# A nanobody against a Caldilineae acylphosphatase

The target was an acylphosphatase from Caldilineae.

Target sequence: MSQDATQSPGTSNDARLEARIYGRVQGVGFRYFVLEQAQTLRLTGTVRNVYFPRRMVEVVAEGPRPQLEQFLRALHRGPSMARVEQVDVQWSAARNEFSSFRIV

Starting nanobody, numbered sequentially rather than by an antibody scheme: QVQLQESGGGLVQAGGSLRLSCAASAANLSIYTAGWYRQAPGKERAAAAAASPSGFTWAADSVKGRFTISRDNAKNTVYLQMNSLKPEDTAVYYCAAQRSSDPNKLYWGQGTQVTVSS

Here is the predicted structure of the unmutated complex.
């Protein structure tokens, strides 16, 4: 069961994780895997498929840095049918842009 | 349904710079991945740079550090800033756009010629 007690708007410790995930990552349940992980960790943000110029899954997530680091480890694993070949990551301060986590 | 119009191409000396613009109409580009492909004489069209709706950018290895893609959603426009141009950058540059909800439709502009003289 996800705990939302630590997720507060406007904390100065929140970070933003932007990830681009390449490999066999589309058509394998990757976006739903990401949504489940984000909900469990009480993160906000988005996940989407991108088809050009290279097929990838794009993730933007905000929340406490320790939860984002756990989330990033999950992105490197992916669901069982995926083959994650590369994860490009950019960290920044949270912008408090999202109220939930969504597939878009 | 989205319509794309490129501009800003032309002739430039090696080492010079150009900025390409791609103005979109009939749809809001902010929900599209938009980018640039290029086709040199006798070559296949290849992706040069792209920007996702979230602001992620990608550039081909051959242009990293020299080309920067950006977008201005208020002007419904995506830009390609090309610096340190080389003769091998000579190509027709095409704007392209696609949204995640429509994976079977990639929209193209008509292309703009960039020629880099040595």
């Amino acid at each position: 069961m996800s705990q939302d007690a630590t997720q507060s708007p406007g904390t100065s410790n929140d970070a933003r994780l932007e990830a681009r995930i390449y490999g066999r990552v589309q058509g394998v349940g990757f976006r739903y895997f990401v949504l489940e992980q984000a909900q469990t960790l009480r993160l906000t943000g988005t996940v989407r498929n991108v088809y050009f110029p290279r097929r990838m899954v794009e993730v933007v997530a905000e929340g406490p840095r320790p939860q984002l680091e756990q989330f990033l480890r999950a992105l490197h694993r992916g669901p069982s049918m995926a083959r994650v070949e590369q994860v490009d990551v950019q960290w920044s301060a949270a912008r408090n842009e999202f109220s939930s986590f969504r597939i878009v | 349904q989205v319509q794309l119009q490129e501009s800003g191409g032309g002739l430039v000396q090696a080492g010079g710079s150009l900025r390409l613009s791609c103005a979109a109409s009939a749809a809001n580009l902010s929900i599209y991945t938009a980018g640039w492909y290029r086709q040199a004489p006798g070559k296949e069209r290849a992706a040069a740079a792209a920007a996702s709706p979230s602001g992620f950018t990608w550039a081909a290895d051959s242009v990293k550090g020299r080309f920067t893609i950006s977008r201005d959603n208020a002007k419904n426009t995506v830009y390609l800033q090309m610096n340190s141009l080389k003769p091998e950058d000579t190509a027709v540059y095409y704007c392209a756009a696609q949204r995640s909800s429509d994976p079977n439709k990639l929209y193209w502009g008509q292309g703009t010629q960039v020629t880099v003289s040595s």

All structures and binding effects here were computed, and experiments would be needed to confirm them.

## The binding loops at the target surface

Ser100Arg, in the binder's CDR3, was predicted to weaken binding. The serine had donated a hydrogen bond to the backbone of target Asn49, and with arginine no reliable complex emerged. A long, charged side chain probably could not fit where a small hydroxyl had approached the main chain. The starting nanobody remained the working design.

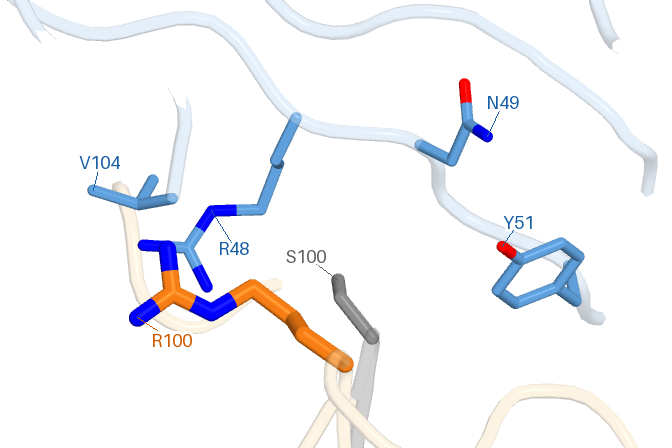
Ser100Arg laid onto the earlier pose, with the old side chain gray, the new one orange and target Arg48, Asn49, Tyr51 and Val104 blue. Only one of the repeated predictions is pictured each time, with dashes for its possible hydrogen bonds; only those that persist from model to model count as bonds in the text.

With Ser52Thr in CDR2, computed binding went up. Threonine preserved the serine's hydrogen bond to target Glu58 and added packing against both that residue and Val50, a plausible benefit of its extra methyl group. Nearby, binder Phe56 exchanged contacts with target Glu18 and Glu58 for one with Met56. The edit entered the working design.

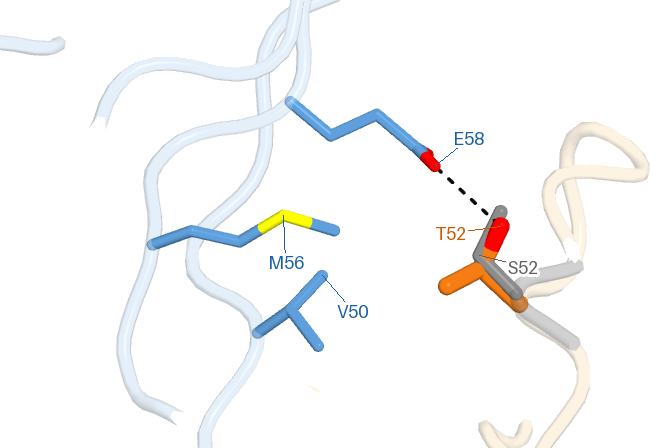
Ser52Thr with target Val50, Met56 and Glu58.

Ala50Ser, also in CDR2, was predicted to strengthen binding greatly and was kept. The alanine had rested against target Pro53, whereas the serine only grazed target Phe52 and Pro53. No new hydrogen bond to the target appeared, so the contacts did not account for the gain.

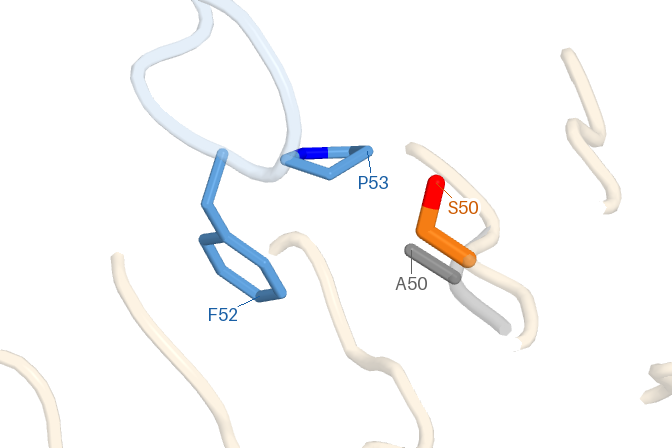
Ala50Ser beside target Phe52 and Pro53.

The CDR1 variant Ile31Leu ranked higher and became the working design. Neither side chain held a lasting contact with the target. Moving the branch point away from the backbone may have suited the loop's conformation, but the interface offered no direct explanation.

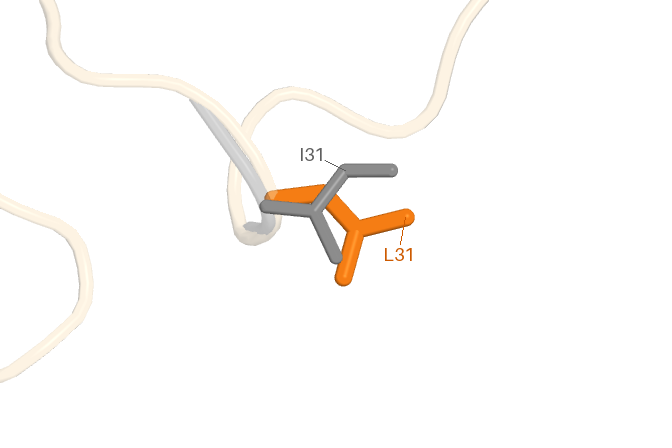
Ile31Leu, with no target residue near enough to be drawn.

## CDR3 beside the target's Tyr51

Predicted affinity was much lower with Asp102Tyr, which was discarded. The aspartate had only brushed target Tyr51, and the tyrosine found no stable partner. Elsewhere, binder Ser100 lost its hydrogen bond to target Asn49, binder Ala96 left target Phe52, and binder Phe56 moved from target Met56 to Glu18, Glu58 and Val60. The aspartate may have mattered more for the shape of CDR3 than for its own contact.

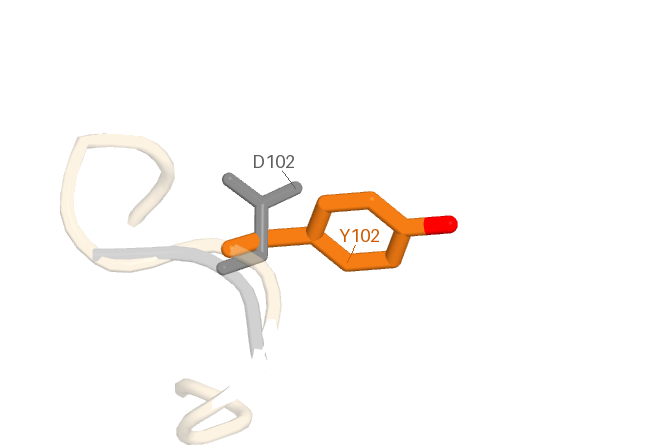
Asp102Tyr, with no target residue within drawing range.

Ser100Thr sent computed binding sharply down and was not kept. In the working design, the serine had bonded to the backbone of target Asn49 and, through its own backbone, to target Tyr51. Threonine made neither hydrogen bond and sat only loosely among target Arg48, Asn49, Tyr51 and Val104, while binder Phe56 again left target Met56. The same added methyl that had suited binder position 52 apparently disturbed the close polar fit here.

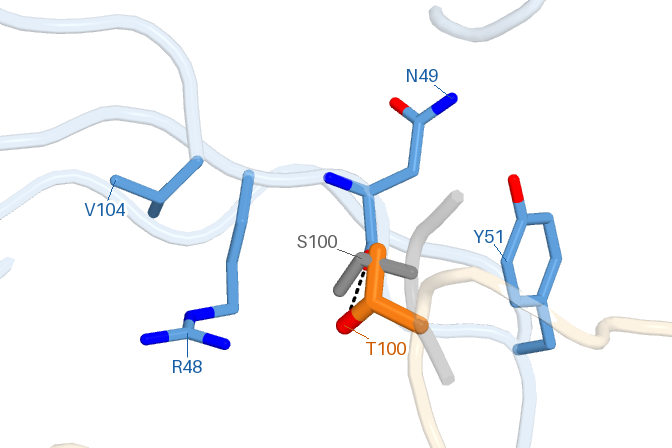
Ser100Thr among target Arg48, Asn49, Tyr51 and Val104.

The Pro103Asp variant ranked far lower and was set aside. The binder's proline had lain against target Tyr51, which the aspartate scarcely reached, and both hydrogen bonds from binder Ser100 disappeared. New contacts from binder Ser50 to target Phe52 and from binder Asn104 to target Tyr51 did not compensate. Proline probably supplied both a nonpolar face for the aromatic ring and a restraint on the loop.

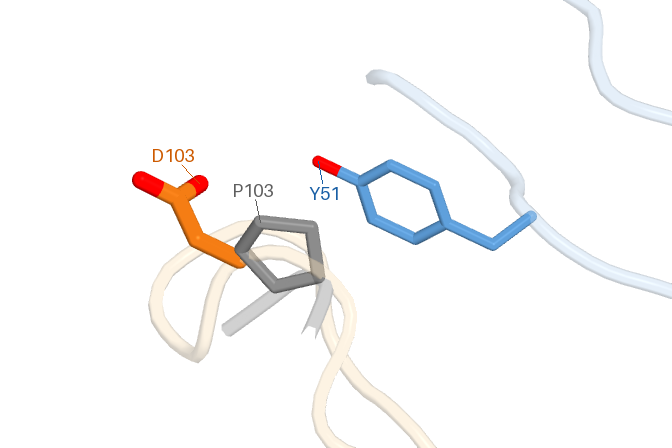
Ser-adjacent CDR3 edit Pro103Asp beside target Tyr51.

Ser101Thr was predicted to strengthen binding and was carried forward. Neither residue at this position touched the target consistently, but the neighboring binder Ser100 switched its hydrogen bond from the backbone of target Asn49 to that of Val104, the target's C-terminal residue. The branched threonine may have acted indirectly, by adjusting how the loop presented its neighbor.

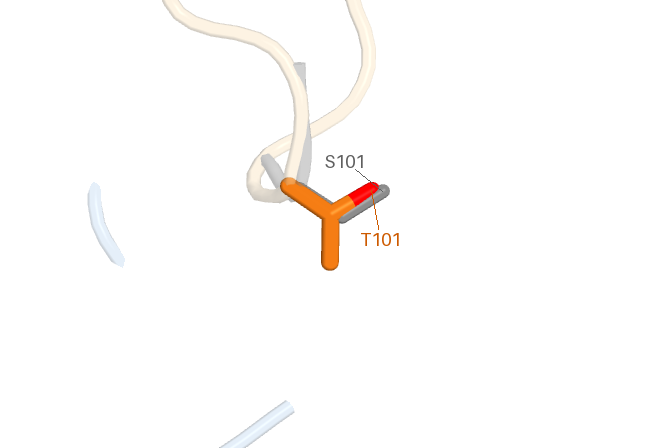
Ser101Thr, with no target residue close enough to appear.

## CDR2 against the target's strands

Computed binding went down with Ser54Val, leaving the working design unchanged. The binder's serine had formed a hydrogen bond to target Glu58, whereas valine could only pack against Glu58 and Val60. Binder Phe56 also shifted from target Met56 to Glu18, Ala19 and Glu58. Nonpolar contact seemed a poor exchange for a hydroxyl beside the carboxylate.

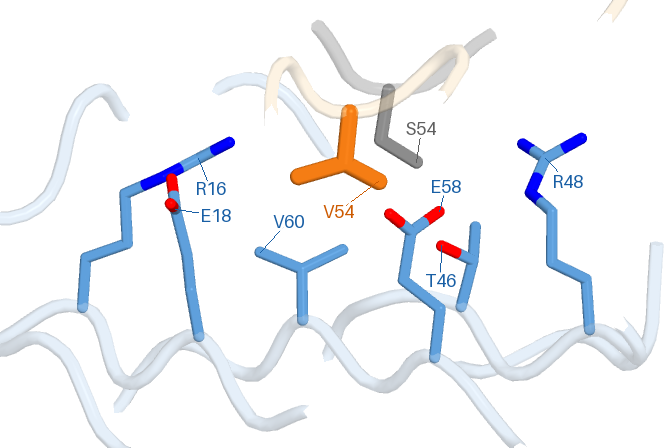
Ser54Val with target Arg16, Glu18, Thr46, Arg48, Glu58 and Val60.

At the same position, Ser54Lys ranked much lower and was also dropped. Lysine might in principle have replaced the hydrogen bond to target Glu58 with a salt bridge, but the complex could not be modelled with confidence. Together with the valine variant, this suggested a need for a short hydrogen-bond donor that opposite charge alone did not meet.

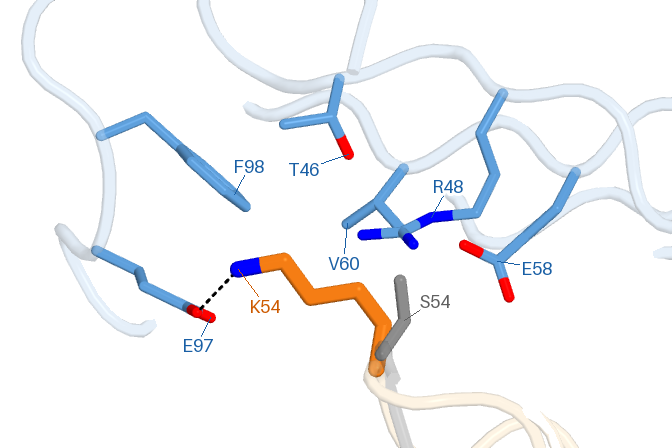
Ser54Lys with target Thr46, Arg48, Glu58, Val60, Glu97 and Phe98.

Phe56Glu was predicted to weaken binding severely and was not adopted. The binder's phenylalanine had packed against target Arg20 and Met56. With glutamate, the nanobody took up a different pose, in which the new side chain formed a salt bridge with target Arg31, hydrogen-bonded to Asn49 and the Gly27 backbone, and packed against Gly27. These polar contacts belonged to a less favorable arrangement, which implied that the ring had helped to hold the original one.

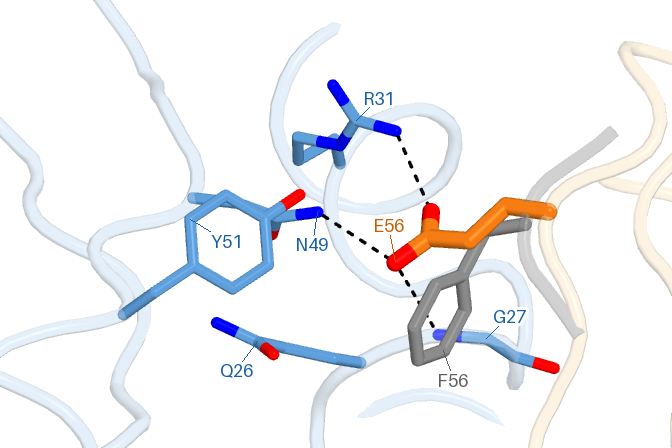
Phe56Glu, with the old binder laid onto the new pose near target Gln26, Gly27, Arg31, Asn49 and Tyr51.

Replacing the binder's CDR2 proline, in Pro53Ile, gave a far lower predicted affinity, and the proline was retained. It had packed against target Arg48, and the isoleucine variant had no dependable pose. Nonpolar character was evidently insufficient, perhaps because the compact ring also fixed the turn between binder Thr52 and Ser54, both partners of target Glu58.

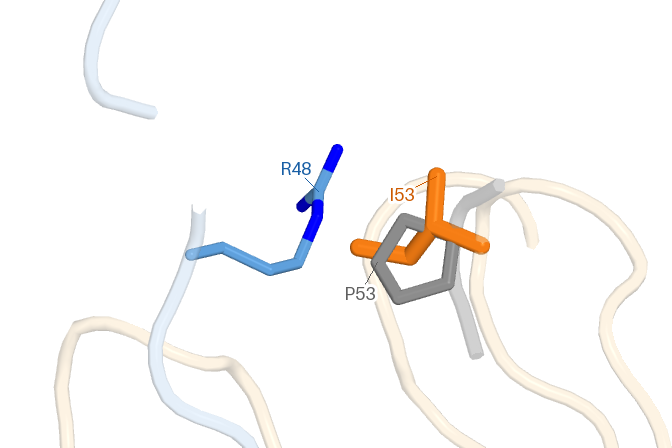
Pro53Ile beside target Arg48.

## Around the target's Arg48–Phe52 segment

Ser100Thr, now made in the working design that carried Thr101, again ranked far lower and was rejected. This time the binder lost its hydrogen bonds to target Tyr51 and the Val104 backbone, and the threonine made only glancing contact with target Arg48, Asn49 and Tyr51. Binder Phe56 once more slipped off target Met56. The preference for serine thus held with either neighbor at position 101.

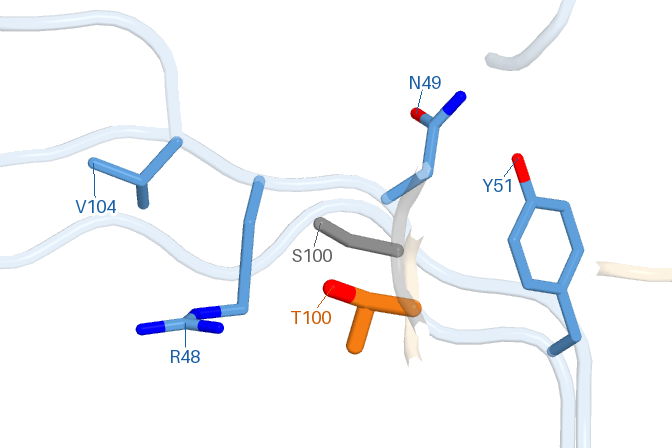
Ser100Thr with target Arg48, Asn49, Tyr51 and Val104.

Computed binding fell steeply with the CDR2 edit Thr52His, so threonine stayed. It had combined packing on target Val50 and Glu58 with a hydrogen bond to the latter, whereas histidine left the binder's placement uncertain. An imidazole can donate a hydrogen bond, but it was probably too large for this space.

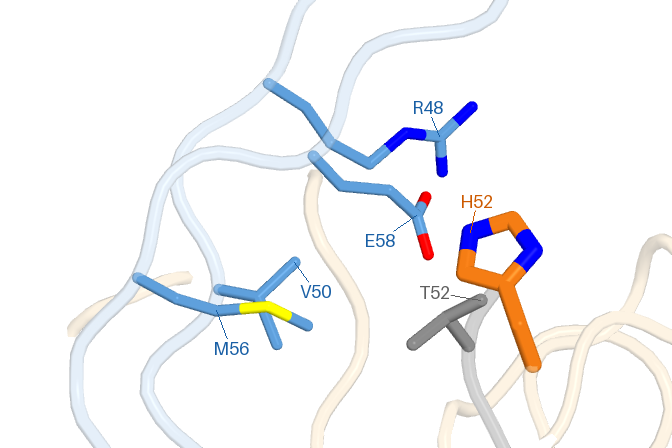
Thr52His with target Arg48, Val50, Met56 and Glu58.

Thr33Tyr, in CDR1, was predicted to weaken binding greatly and was left out. The threonine had been one of the binder residues surrounding target Phe52, and tyrosine yielded no convincing complex. The added ring may have competed for the room that the target's own ring occupied.

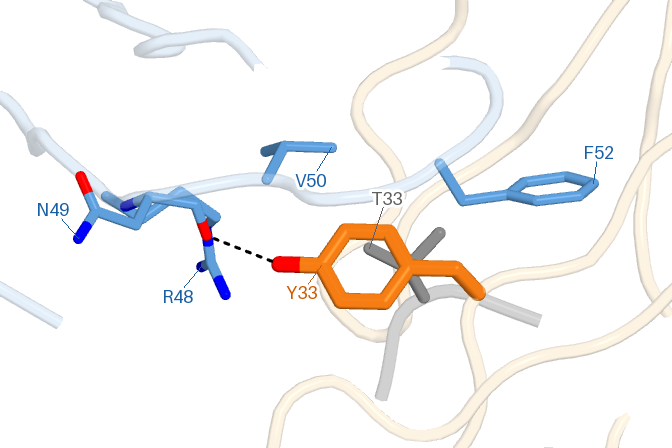
Thr33Tyr with target Arg48, Asn49, Val50 and Phe52.

For the CDR3 variant Ser100Phe, predicted affinity was much lower, and the working design stood. The serine's hydrogen bonds to target Tyr51 and Val104 gave way to a complex with no well-defined pose. Arginine, threonine and phenylalanine differ widely in chemistry but are all larger than serine, which pointed to a tight limit on size.

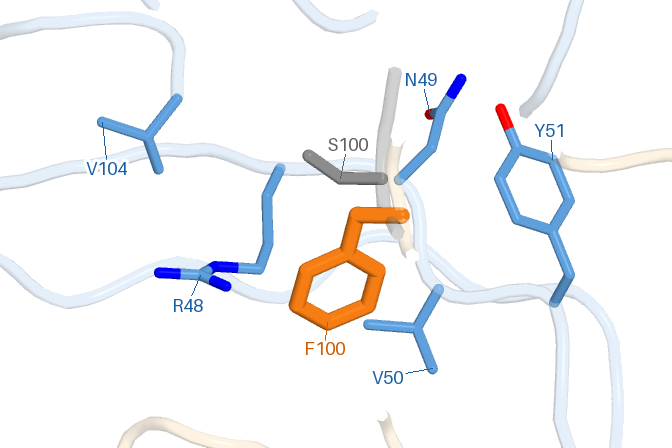
Ser100Phe with target Arg48, Asn49, Val50, Tyr51 and Val104.

Leu106Val, at the base of CDR3, drove computed binding far down and was not taken up. The leucine had reached target Phe52, but the shorter valine made no steady contact, and binder Ala96 lost its contact with the same ring. Removing one carbon appeared to loosen the enclosure around that phenylalanine.

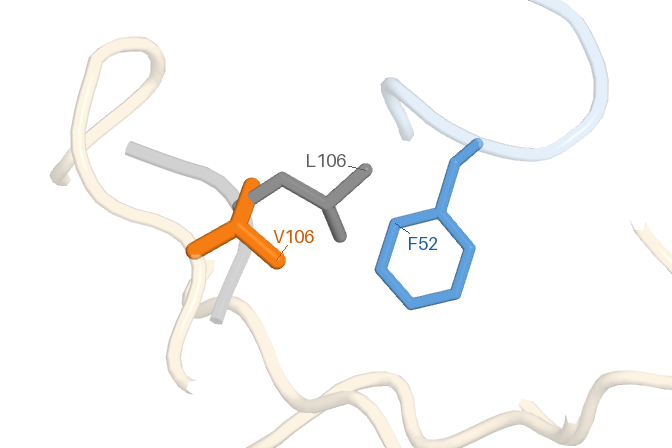
Leu106Val beside target Phe52.

The binder variant Pro53Arg ranked much lower and was discarded. In place of the proline's packing on target Arg48, there was no trustworthy pose. Repulsion between the arginines may have contributed, but the similar result with uncharged isoleucine made the loss of proline's shape and rigidity the more general explanation.

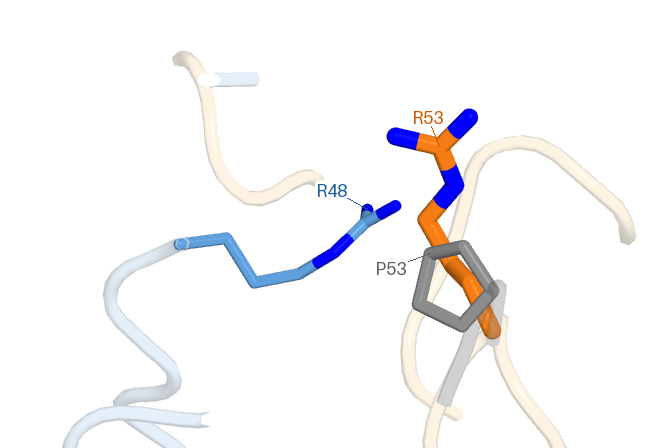
Pro53Arg beside target Arg48.

Thr52Trp was predicted to weaken binding markedly and was not kept. The binder's threonine had fitted against target Val50 and Glu58, while tryptophan, like histidine, produced no settled complex. The position seemed to have room for a methyl group beyond serine, but not for a ring.

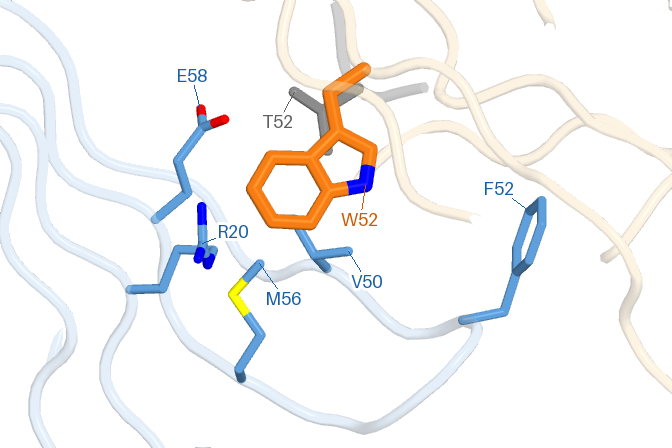
Thr52Trp with target Arg20, Val50, Phe52, Met56 and Glu58.

## The interface as a whole

The best design combined Ile31Leu, Ala50Ser, Ser52Thr and Ser101Thr. It ranked far higher in predicted binding than the starting nanobody, and its interface was modelled with confidence.

Final sequence: QVQLQESGGGLVQAGGSLRLSCAASAANLSLYTAGWYRQAPGKERAAAASATPSGFTWAADSVKGRFTISRDNAKNTVYLQMNSLKPEDTAVYYCAAQRSTDPNKLYWGQGTQVTVSS

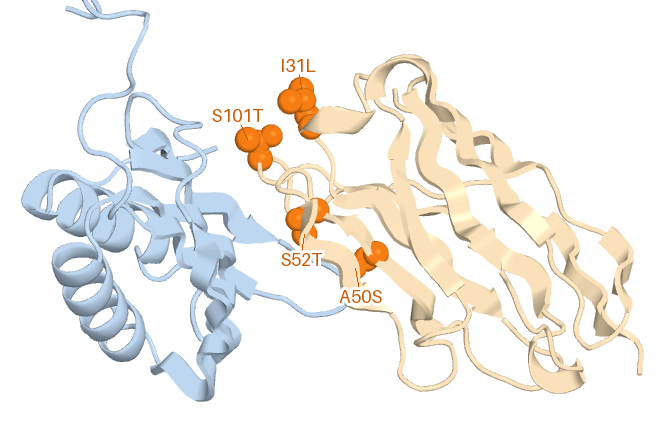
The whole final complex, with the target pale blue, the binder pale orange and the side chains that differ from the start as orange spheres.

The predictions favored a close enclosure of target Phe52, built from binder Thr33, Tyr37, Ala96, Gln98 and Leu106, with binder Ala47 and Trp58 against the adjacent target Pro53. Both enlarging Thr33 to tyrosine and shortening Leu106 to valine were costly. Target Tyr51 was met by binder Gln98, the ring of Pro103 and the backbone of Ser100, whose small side chain could bond to the target's main chain.

On the strands, the predictions favored short hydroxyl-bearing residues for target Glu58: threonine at binder position 52, where it also reached target Val50, and serine at 54. They preferred proline at binder position 53, against target Arg48, and phenylalanine at 56, against target Arg20 and Met56. Binder Leu31, Ser50, Thr101 and Asp102 were also favored despite making little or no direct contact.

The changes to avoid, on these predictions, were bulky side chains at binder positions 33, 52, 100 and 102, even a methyl addition at 100, loss of the hydroxyl at 54, replacement of the prolines at 53 and 103, and new charges in place of well-fitted neutral residues.